# Side-chain choices for a minibinder against exodeoxyribonuclease III

Target, exodeoxyribonuclease III from Eupercaria (possibly a single domain of it): MSDNRAIVFFDLEATGLDTTVCHIIQLSAVSGDRVFNVYTLPDRELTESATRVTGFTVSDGKLFLKGTPVNTVPLADALTSFIDFLRSFRSPVLLAAHSAMRFDAPVLRRVLRELSLLQEFKQVAAGFLDTFPLSKNLFRLSSYSQVNMVRHFLKKTYDAHNAVEDATMLQELFNKWHPSTRDISRVTSPI

Starting binder, a 94-residue minibinder: GLAKMYNQLSEEKYARILKTKDLEKAFYWFKMAVQKVADRGKGNLTDEELKDAKEYAQDLRDDLNDFKPESDAEKKDVDEILKMVDEFQKVLAQ

Co-folded model of the target and the binder:
Amino acid sequence: MSDNRAIVFFDLEATGLDTTVCHIIQLSAVSGDRVFNVYTLPDRELTESATRVTGFTVSDGKLFLKGTPVNTVPLADALTSFIDFLRSFRSPVLLAAHSAMRFDAPVLRRVLRELSLLQEFKQVAAGFLDTFPLSKNLFRLSSYSQVNMVRHFLKKTYDAHNAVEDATMLQELFNKWHPSTRDISRVTSPI
Amino acid sequence: GLAKMYNQLSEEKYARILKTKDLEKAFYWFKMAVQKVADRGKGNLTDEELKDAKEYAQDLRDDLNDFKPESDAEKKDVDEILKMVDEFQKVLAQ
């Protein structure tokens, strides 16, 4: 059993929801008080819906978040930095995200493979933990959206447009839920 | 049929209610499930694909039932999508 594995909660923003073609814009992760956050300049246009819900725009080769420019790094540097962040944990981590298997995992796996970083990534990550089916297995709720669950369990409203805050709130939910090792293994998938 | 439903499921048309990442994703996965059944036919889906299509439809229904419309226009949009979810769920149940 991997009971002592660190769990790293992450959030991935991209140019759209098609996992086969979208480009990563932001990768954020938290574990305890540790925070990772990086932006990359996509070389694809954002879908209108992606712009609407994320607040990212691209203009004159620069990335803006809600009208404010943000510093970006090349995608390969962003992913190698992410791998270095994960390597700093004592053993390979579980990477947790809400609906990870529908979106975050296939995007990340494809991009890592395209950059020939997937094998290095597998050395630092043991699997993806999907908090969406986890929440469905643990509770009967009217909605399993993250906004609804944060309101329900934590009695908070939060700005769902901030990827670091999204990952932080997911960590707080998970800590509140305190799922068993069996609950976690049922919703964990290999890298 | 379902091809017509797929064409009616436009993110632009329903933009005023697709306000969160959660709801946008639920809408998108439902739209993709409708497309898959329209293109391949229900009988040509694997058991897992059929299970996924049922889940995507129910997830969108749950999120829309939790949505609190702020105008008659938003309520109308929600009702239109819920009717399409009802129709799709009936197709999957046959």

The site has several distinct patches. Target Asp11, Glu13 and Asp166 form an acidic cluster that pairs with binder Lys21. Target Leu17 offers a hydrophobic surface to binder Glu24, Lys25 and Tyr28, all on helix 3. The target's basic Arg102 and Lys136, along with its Phe132, meet the binder's acidic helix 4. Finally, the target stretch from Ser142 to Val147 presents serine hydroxyls and backbone groups for hydrogen bonding.

All structures and binding effects here are computed predictions, not measurements. Each trial is built on the best design so far, which I call the reference, and compared with it.

## 1. D66E

The complex with the binder bearing D66E is predicted to be tighter than with the starting design. On helix 4, binder Asp66 rests against target Ser143 and forms a salt bridge with Arg151. Glu66 gives up that bridge, but lies against both Ser142 and Ser143 and hydrogen bonds to Ser142. Elsewhere, binder Glu11 comes into contact with target Ser49.

The charge is unchanged, so the extra methylene probably helps by bringing the carboxylate within reach of more of the serine loop. D66E is carried forward.

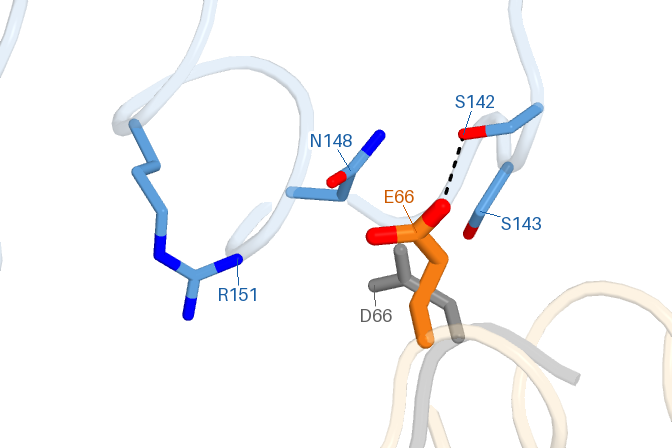
D66E beside target Ser142, Ser143, Asn148 and Arg151, with the old side chain gray, the new one orange and target residues blue. Only one of the repeated predictions is pictured each time, with dashes for its possible hydrogen bonds; only those that persist from model to model count as bonds in the text.

## 2. I81V

My guess from the model is that I81V leaves binding unchanged. Binder position 81 is on helix 5, where neither isoleucine nor the smaller valine keeps any lasting contact with the target. Binder Glu11 loses its contact with target Ser49, which suggests that this contact is worth little. The reference stays.

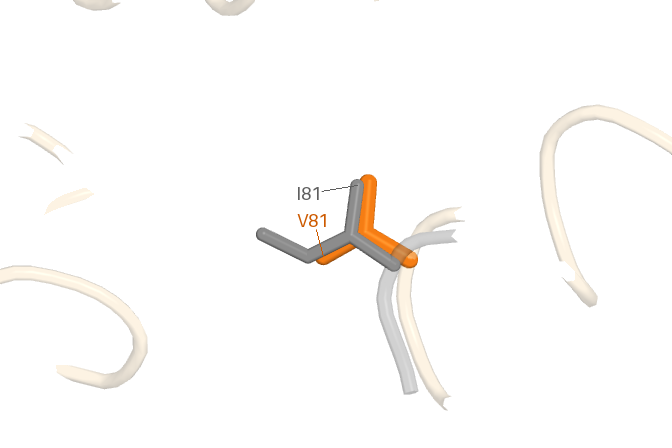
I81V, with no target residue near enough to be drawn.

## 3. D22N

The modelled interface after D22N is much less stable. Binder Asp22, on helix 3, sits against target Ser145 and Gln146 and hydrogen bonds to the backbone of Gln146 and Val147. Asn22 retains only the Ser145 contact.

The two side chains are nearly the same size, so chemistry is the likely cause. Target Gln146 and Val147 begin a helix, where exposed backbone NH groups generally suit a negative carboxylate better than a neutral amide. Asp22 stays.

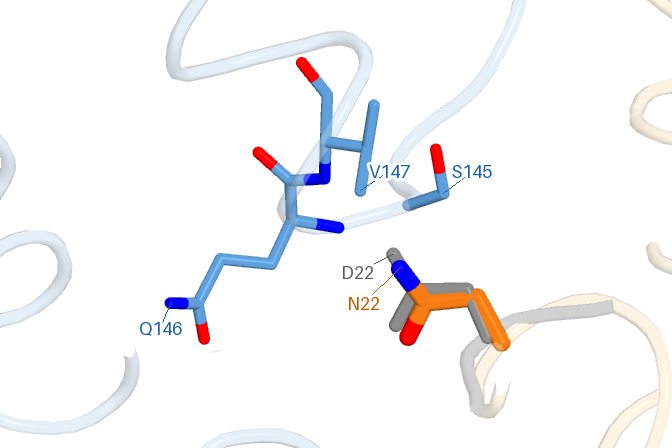
D22N with target Ser145, Gln146 and Val147.

## 4. A15Y and D63L

The binder is changed by A15Y and D63L. What follows for predicted binding is a large impairment. On helix 2, binder Tyr15 leans on target Arg52, as alanine does. On helix 4, Leu63 trades the aspartate's hydrogen bond to target Ser143 for contact with Ser145.

Other binder residues shift too. Asp22 loses its contact with target Gln146 and its bond to the Val147 backbone. Glu66 moves its hydrogen bond from target Ser142 to Ser143, touches Asn148 and pairs with Arg151. Leucine may be a poor match for this polar loop, but the two mutations cannot be separated here. Neither is kept.

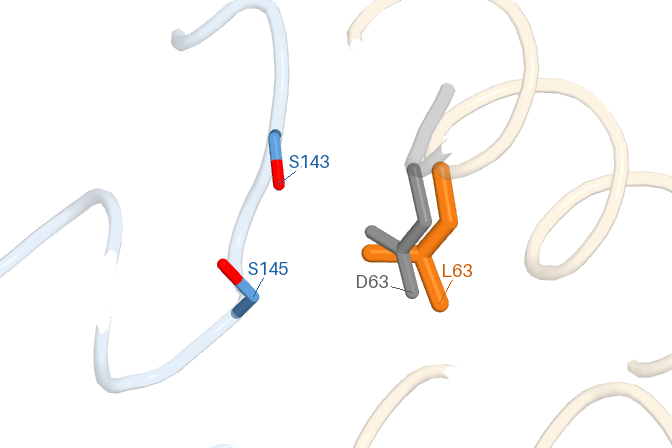
D63L with target Ser143 and Ser145.

## 5. D22L

The interaction made by the D22L variant is predicted to lose a great deal of strength against the reference. The variant cannot be placed reliably on the target, so there are no new contacts to read. Leucine's side chain cannot make the hydrogen bonds that binder Asp22 makes to the backbone of target Gln146 and Val147, which fits the explanation for D22N. The mutation is dropped.

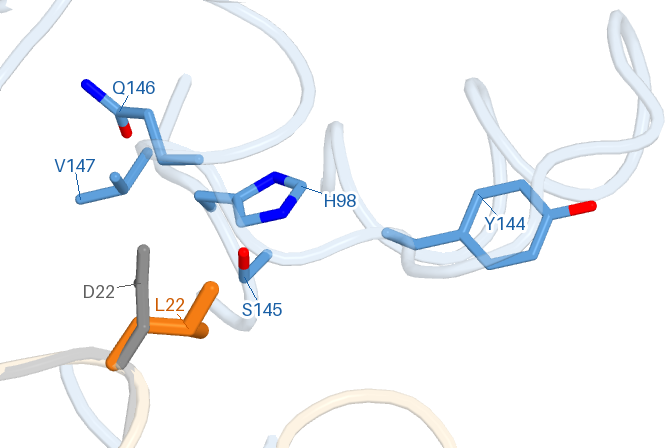
D22L laid onto the reference pose, near target His98, Tyr144, Ser145, Gln146 and Val147.

## 6. A15E and E24N

For the A15E and E24N variant, the computed verdict is inconsequential. Binder Glu15 keeps the contact with target Arg52 and adds a salt bridge to it. On helix 3, binder Glu24 touches target Leu17, Ser49 and Val53 and hydrogen bonds to Ser49, whereas the shorter Asn24 reaches only Val53.

A gain at one position may cancel a loss at the other, or both may matter little. The reference is unchanged.

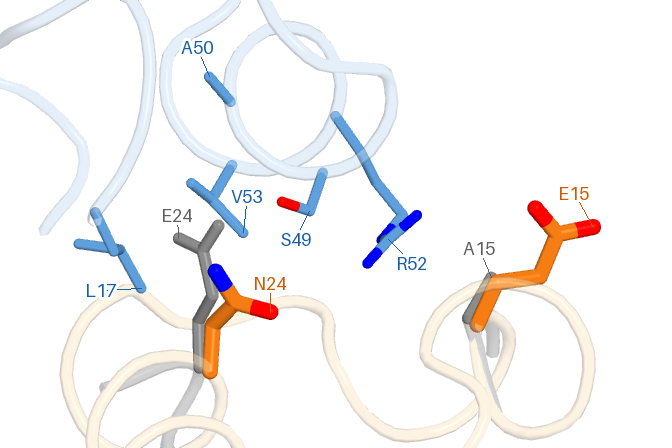
E24N and A15E with target Leu17, Ser49, Ala50, Arg52 and Val53.

## 7. Y28S

The complex with the binder bearing Y28S is expected to be far looser than with the reference. The ring of binder Tyr28, on helix 3, lies against target Leu17, while Ser28 hardly reaches it. Serine keeps a hydroxyl but has almost no nonpolar surface, so the loss probably comes from uncovering the leucine. Tyr28 stays.

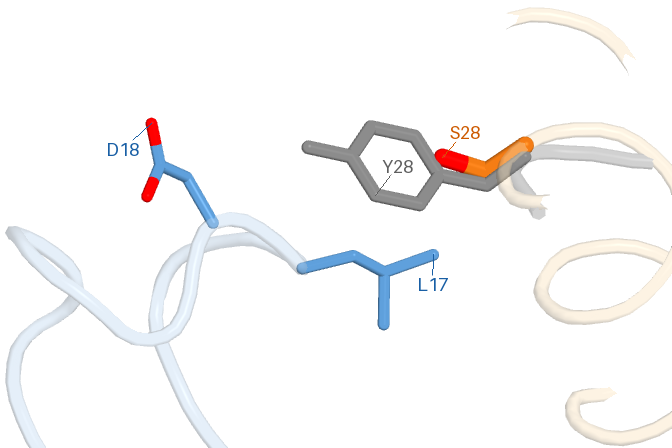
Y28S with target Leu17 and Asp18.

## 8. Y28W and W29Q

My guess, going by the prediction, is that Y28W with W29Q weakens binding severely. In the reference, binder Tyr28 covers target Leu17 and its helix 3 neighbor Trp29 lies against target Arg102. The variant has no trustworthy bound arrangement, so contacts cannot explain the result.

Tryptophan might be too bulky at 28, and glutamine at 29 lacks the broad ring that suits an arginine partner. Either or both could be responsible, and neither is kept.

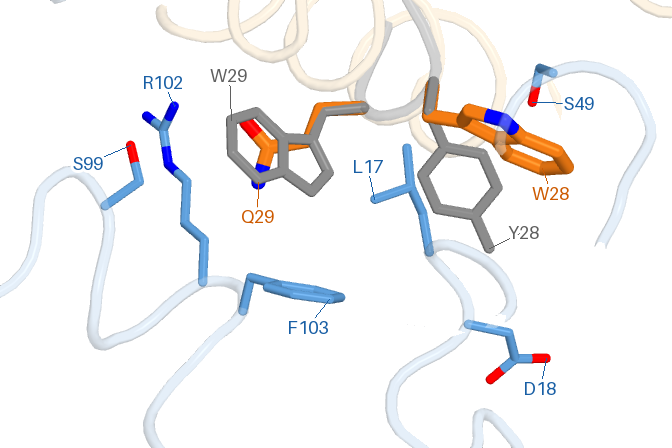
Y28W and W29Q laid onto the reference pose, near target Leu17, Asp18, Ser49, Ser99, Arg102 and Phe103.

## 9. D63E

The modelled interface after D63E is about as stable as before. Binder Glu63 hydrogen bonds to target Ser143 just as Asp63 does. Binder Glu11, Asp22 and Lys25 lose packing against target Ser49, Gln146 and Phe103 respectively, at no evident cost. Position 63 seems to accept either length of acid, perhaps because the hydrogen bond survives. The reference keeps Asp63.

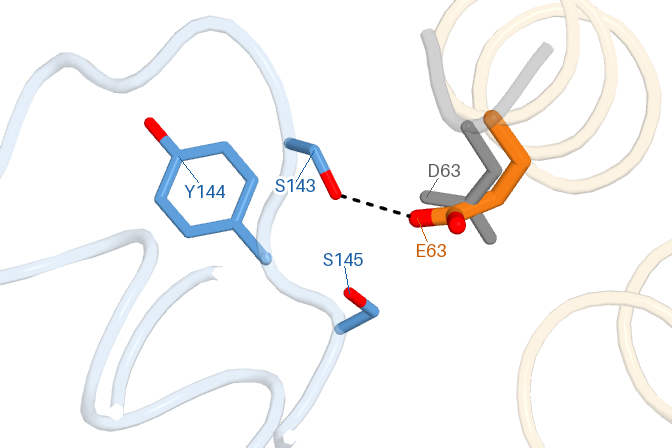
D63E with target Ser143, Tyr144 and Ser145.

## 10. E11I and D59Y

The binder is changed by E11I and D59Y, and what follows is a large drop in predicted binding. On helix 2, binder Glu11 rests on target Ser49, while Ile11 only grazes Leu17, Ser49 and Arg52. On helix 4, binder Asp59 forms salt bridges with target Arg102 and Lys136 and touches Phe132. Tyr59 lies against Phe132 and Lys136 but forms neither bridge.

I suspect the lost charge beside two basic residues, since the Glu11 contact disappears harmlessly in trials 2 and 9. D59Y is not tested alone, though. Both mutations are dropped.

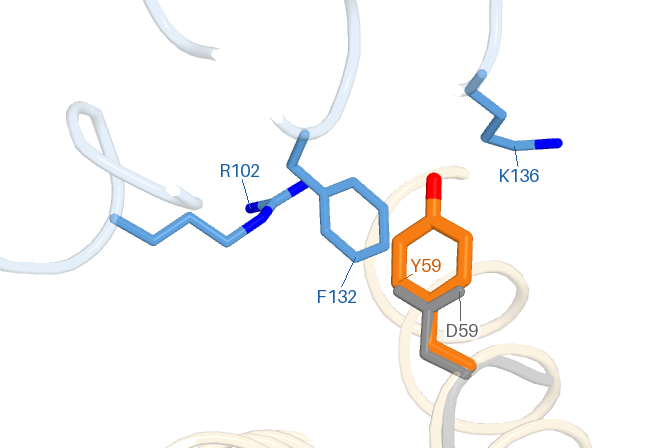
D59Y with target Arg102, Phe132 and Lys136.

## 11. T20S

The interaction made by the T20S variant keeps roughly the predicted strength of the reference. Binder Thr20, in the loop before helix 3, just brushes target Val53 and Val147, and Ser20 brushes only Val53. The missing methyl group apparently buries too little surface to matter. Thr20 stays.

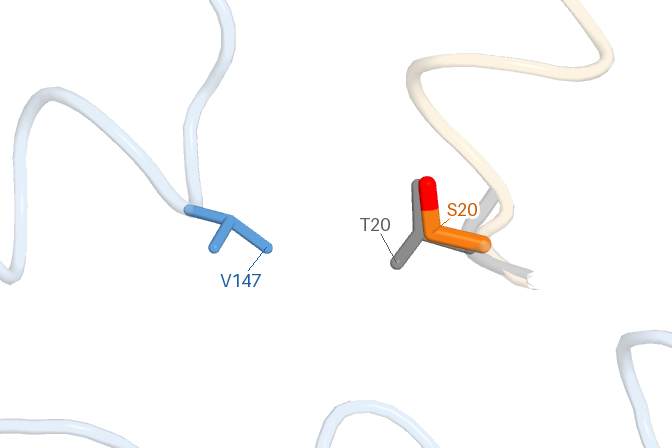
T20S with target Val147.

## 12. D22E and D62S

For the D22E and D62S variant, the computed verdict is detrimental. Binder Glu22 still sits against target Ser145 and Gln146 and bonds to the Gln146 backbone, but misses the bond to Val147. Binder position 62, on helix 4, only skims target Ser142 and Ser143 with either side chain. Binder Glu11 and Glu66 also lose packing against target Ser49 and Ser142 respectively.

The penalty is milder than for D22N or D22L. That would fit a carboxylate doing part of the job from an awkward distance, although D62S may contribute. The reference stays.

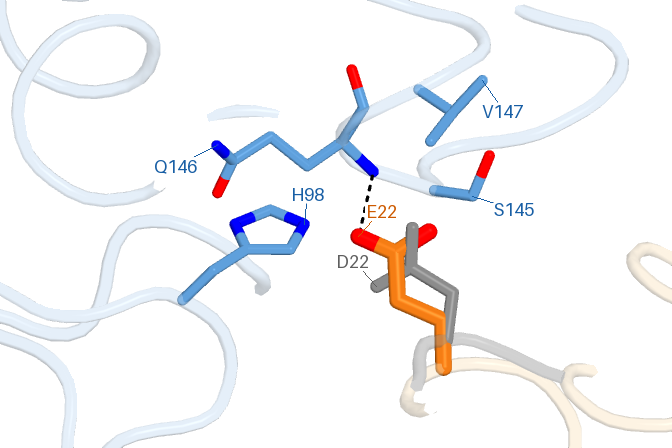
D22E with target His98, Ser145, Gln146 and Val147.

## 13. A26F

The complex with the binder bearing A26F is predicted to be tighter than with the reference. Binder Ala26, on helix 3, has no persistent target contact, whereas Phe26 reaches target Phe132 and Ser145. The ring plausibly fills unused space and buries nonpolar surface against another aromatic.

Binder Thr20 also settles against target Val147, and binder Asp63 gains a hydrogen bond to target Ser145. Binder Asp22 loses its Gln146 packing and its Val147 backbone bond, so that bond is evidently not indispensable. A26F joins D66E in the reference.

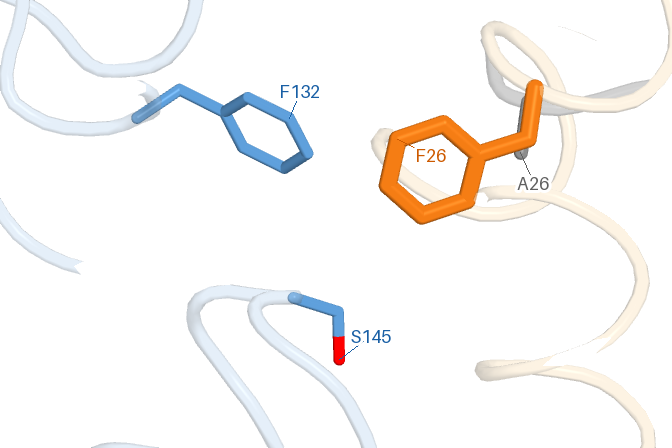
A26F with target Phe132 and Ser145.

## 14. E24R and Y56D

My guess from the model is that E24R with Y56D strengthens binding. Binder Arg24 keeps the glutamate's contacts with target Leu17 and Ser49, including the hydrogen bond. It exchanges Val53 for Ala50 and adds a hydrogen bond to Thr47. Arginine's long stem and hydrogen-donating tip seem well suited to this mix of nonpolar groups and hydroxyls.

On helix 4, binder Asp56 replaces the tyrosine's packing against target Arg102 with a salt bridge. Binder Glu55 and Asp59 lose their own bridges to Arg102, so the arginine effectively changes partners. Neither mutation can take sole credit, and both are carried forward.

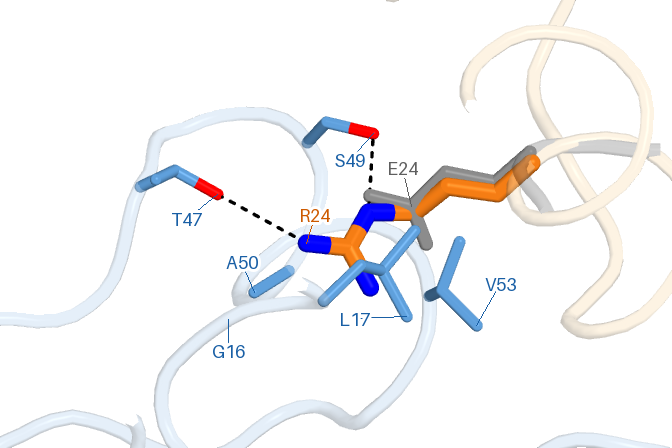
E24R with target Gly16, Leu17, Thr47, Ser49, Ala50 and Val53.

## 15. E11S and A15S

The modelled interface after E11S and A15S is about as stable as before. Binder Ser11 gives up the glutamate's contact with target Ser49. Binder Ala15 by now only grazes target Glu48 and Arg52, and Ser15 is similarly marginal beside Ser49 and Arg52. Binder Glu66 also loses packing against target Ser142. These helix 2 positions look peripheral, and neither mutation is kept.

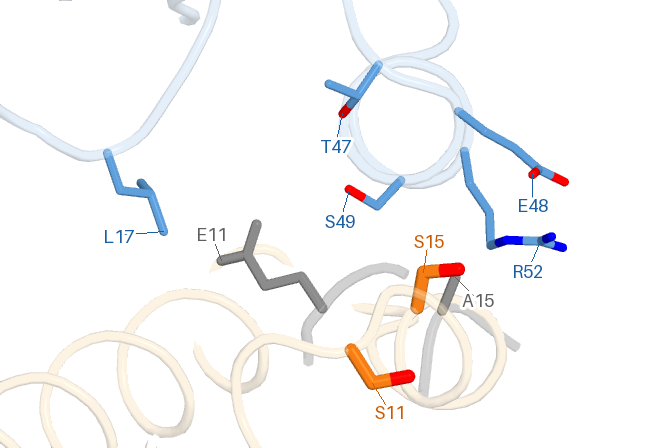
E11S and A15S with target Leu17, Thr47, Glu48, Ser49 and Arg52.

## The best design and what the target wants

The best design comes from trial 14 and carries E24R, A26F, Y56D and D66E. It is predicted to bind far better than the start, and its interface is modelled with confidence.

Final binder: GLAKMYNQLSEEKYARILKTKDLRKFFYWFKMAVQKVADRGKGNLTDEELKDAKEDAQDLRDDLNEFKPESDAEKKDVDEILKMVDEFQKVLAQ

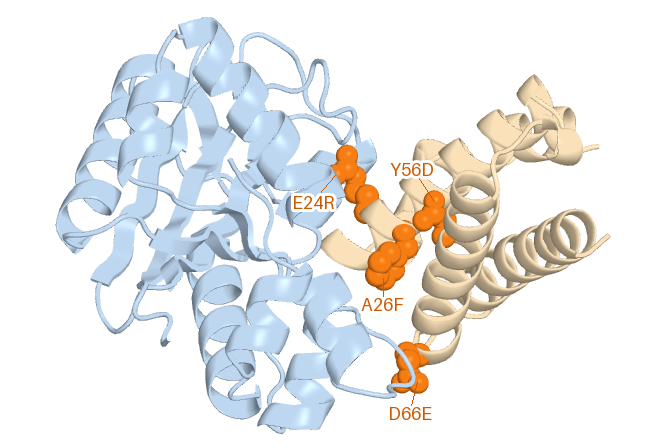
The final complex, with the target pale blue, the binder pale orange and the side chains that differ from the start as orange spheres.

The predictions favor an interface carried by binder helices 3 and 4. On helix 3, they favor aspartate at 22 against the target backbone at Gln146, phenylalanine at 26 against target Phe132, and tyrosine at 28 over target Leu17. Binder Lys21 pairs with the acidic cluster and Trp29 lies against target Ser99 and Arg102, though the first is never varied and the second never alone.

On helix 4 they favor acids, with 56 and 59 facing target Arg102 and Lys136, and 63 and 66 hydrogen bonding to the serine loop. Either acid serves at 63, while glutamate is preferred at 66. Binder Asp56 and Arg24 are supported only as a pair. Positions 11, 15, 20 and 81 tolerate the small side chains tried.

Avoid replacing binder Asp22 or shrinking Tyr28 to serine. On the less direct evidence of paired mutations, also avoid changing Tyr28 and Trp29 together, or swapping the acids at 59 and 63 for bulky uncharged residues.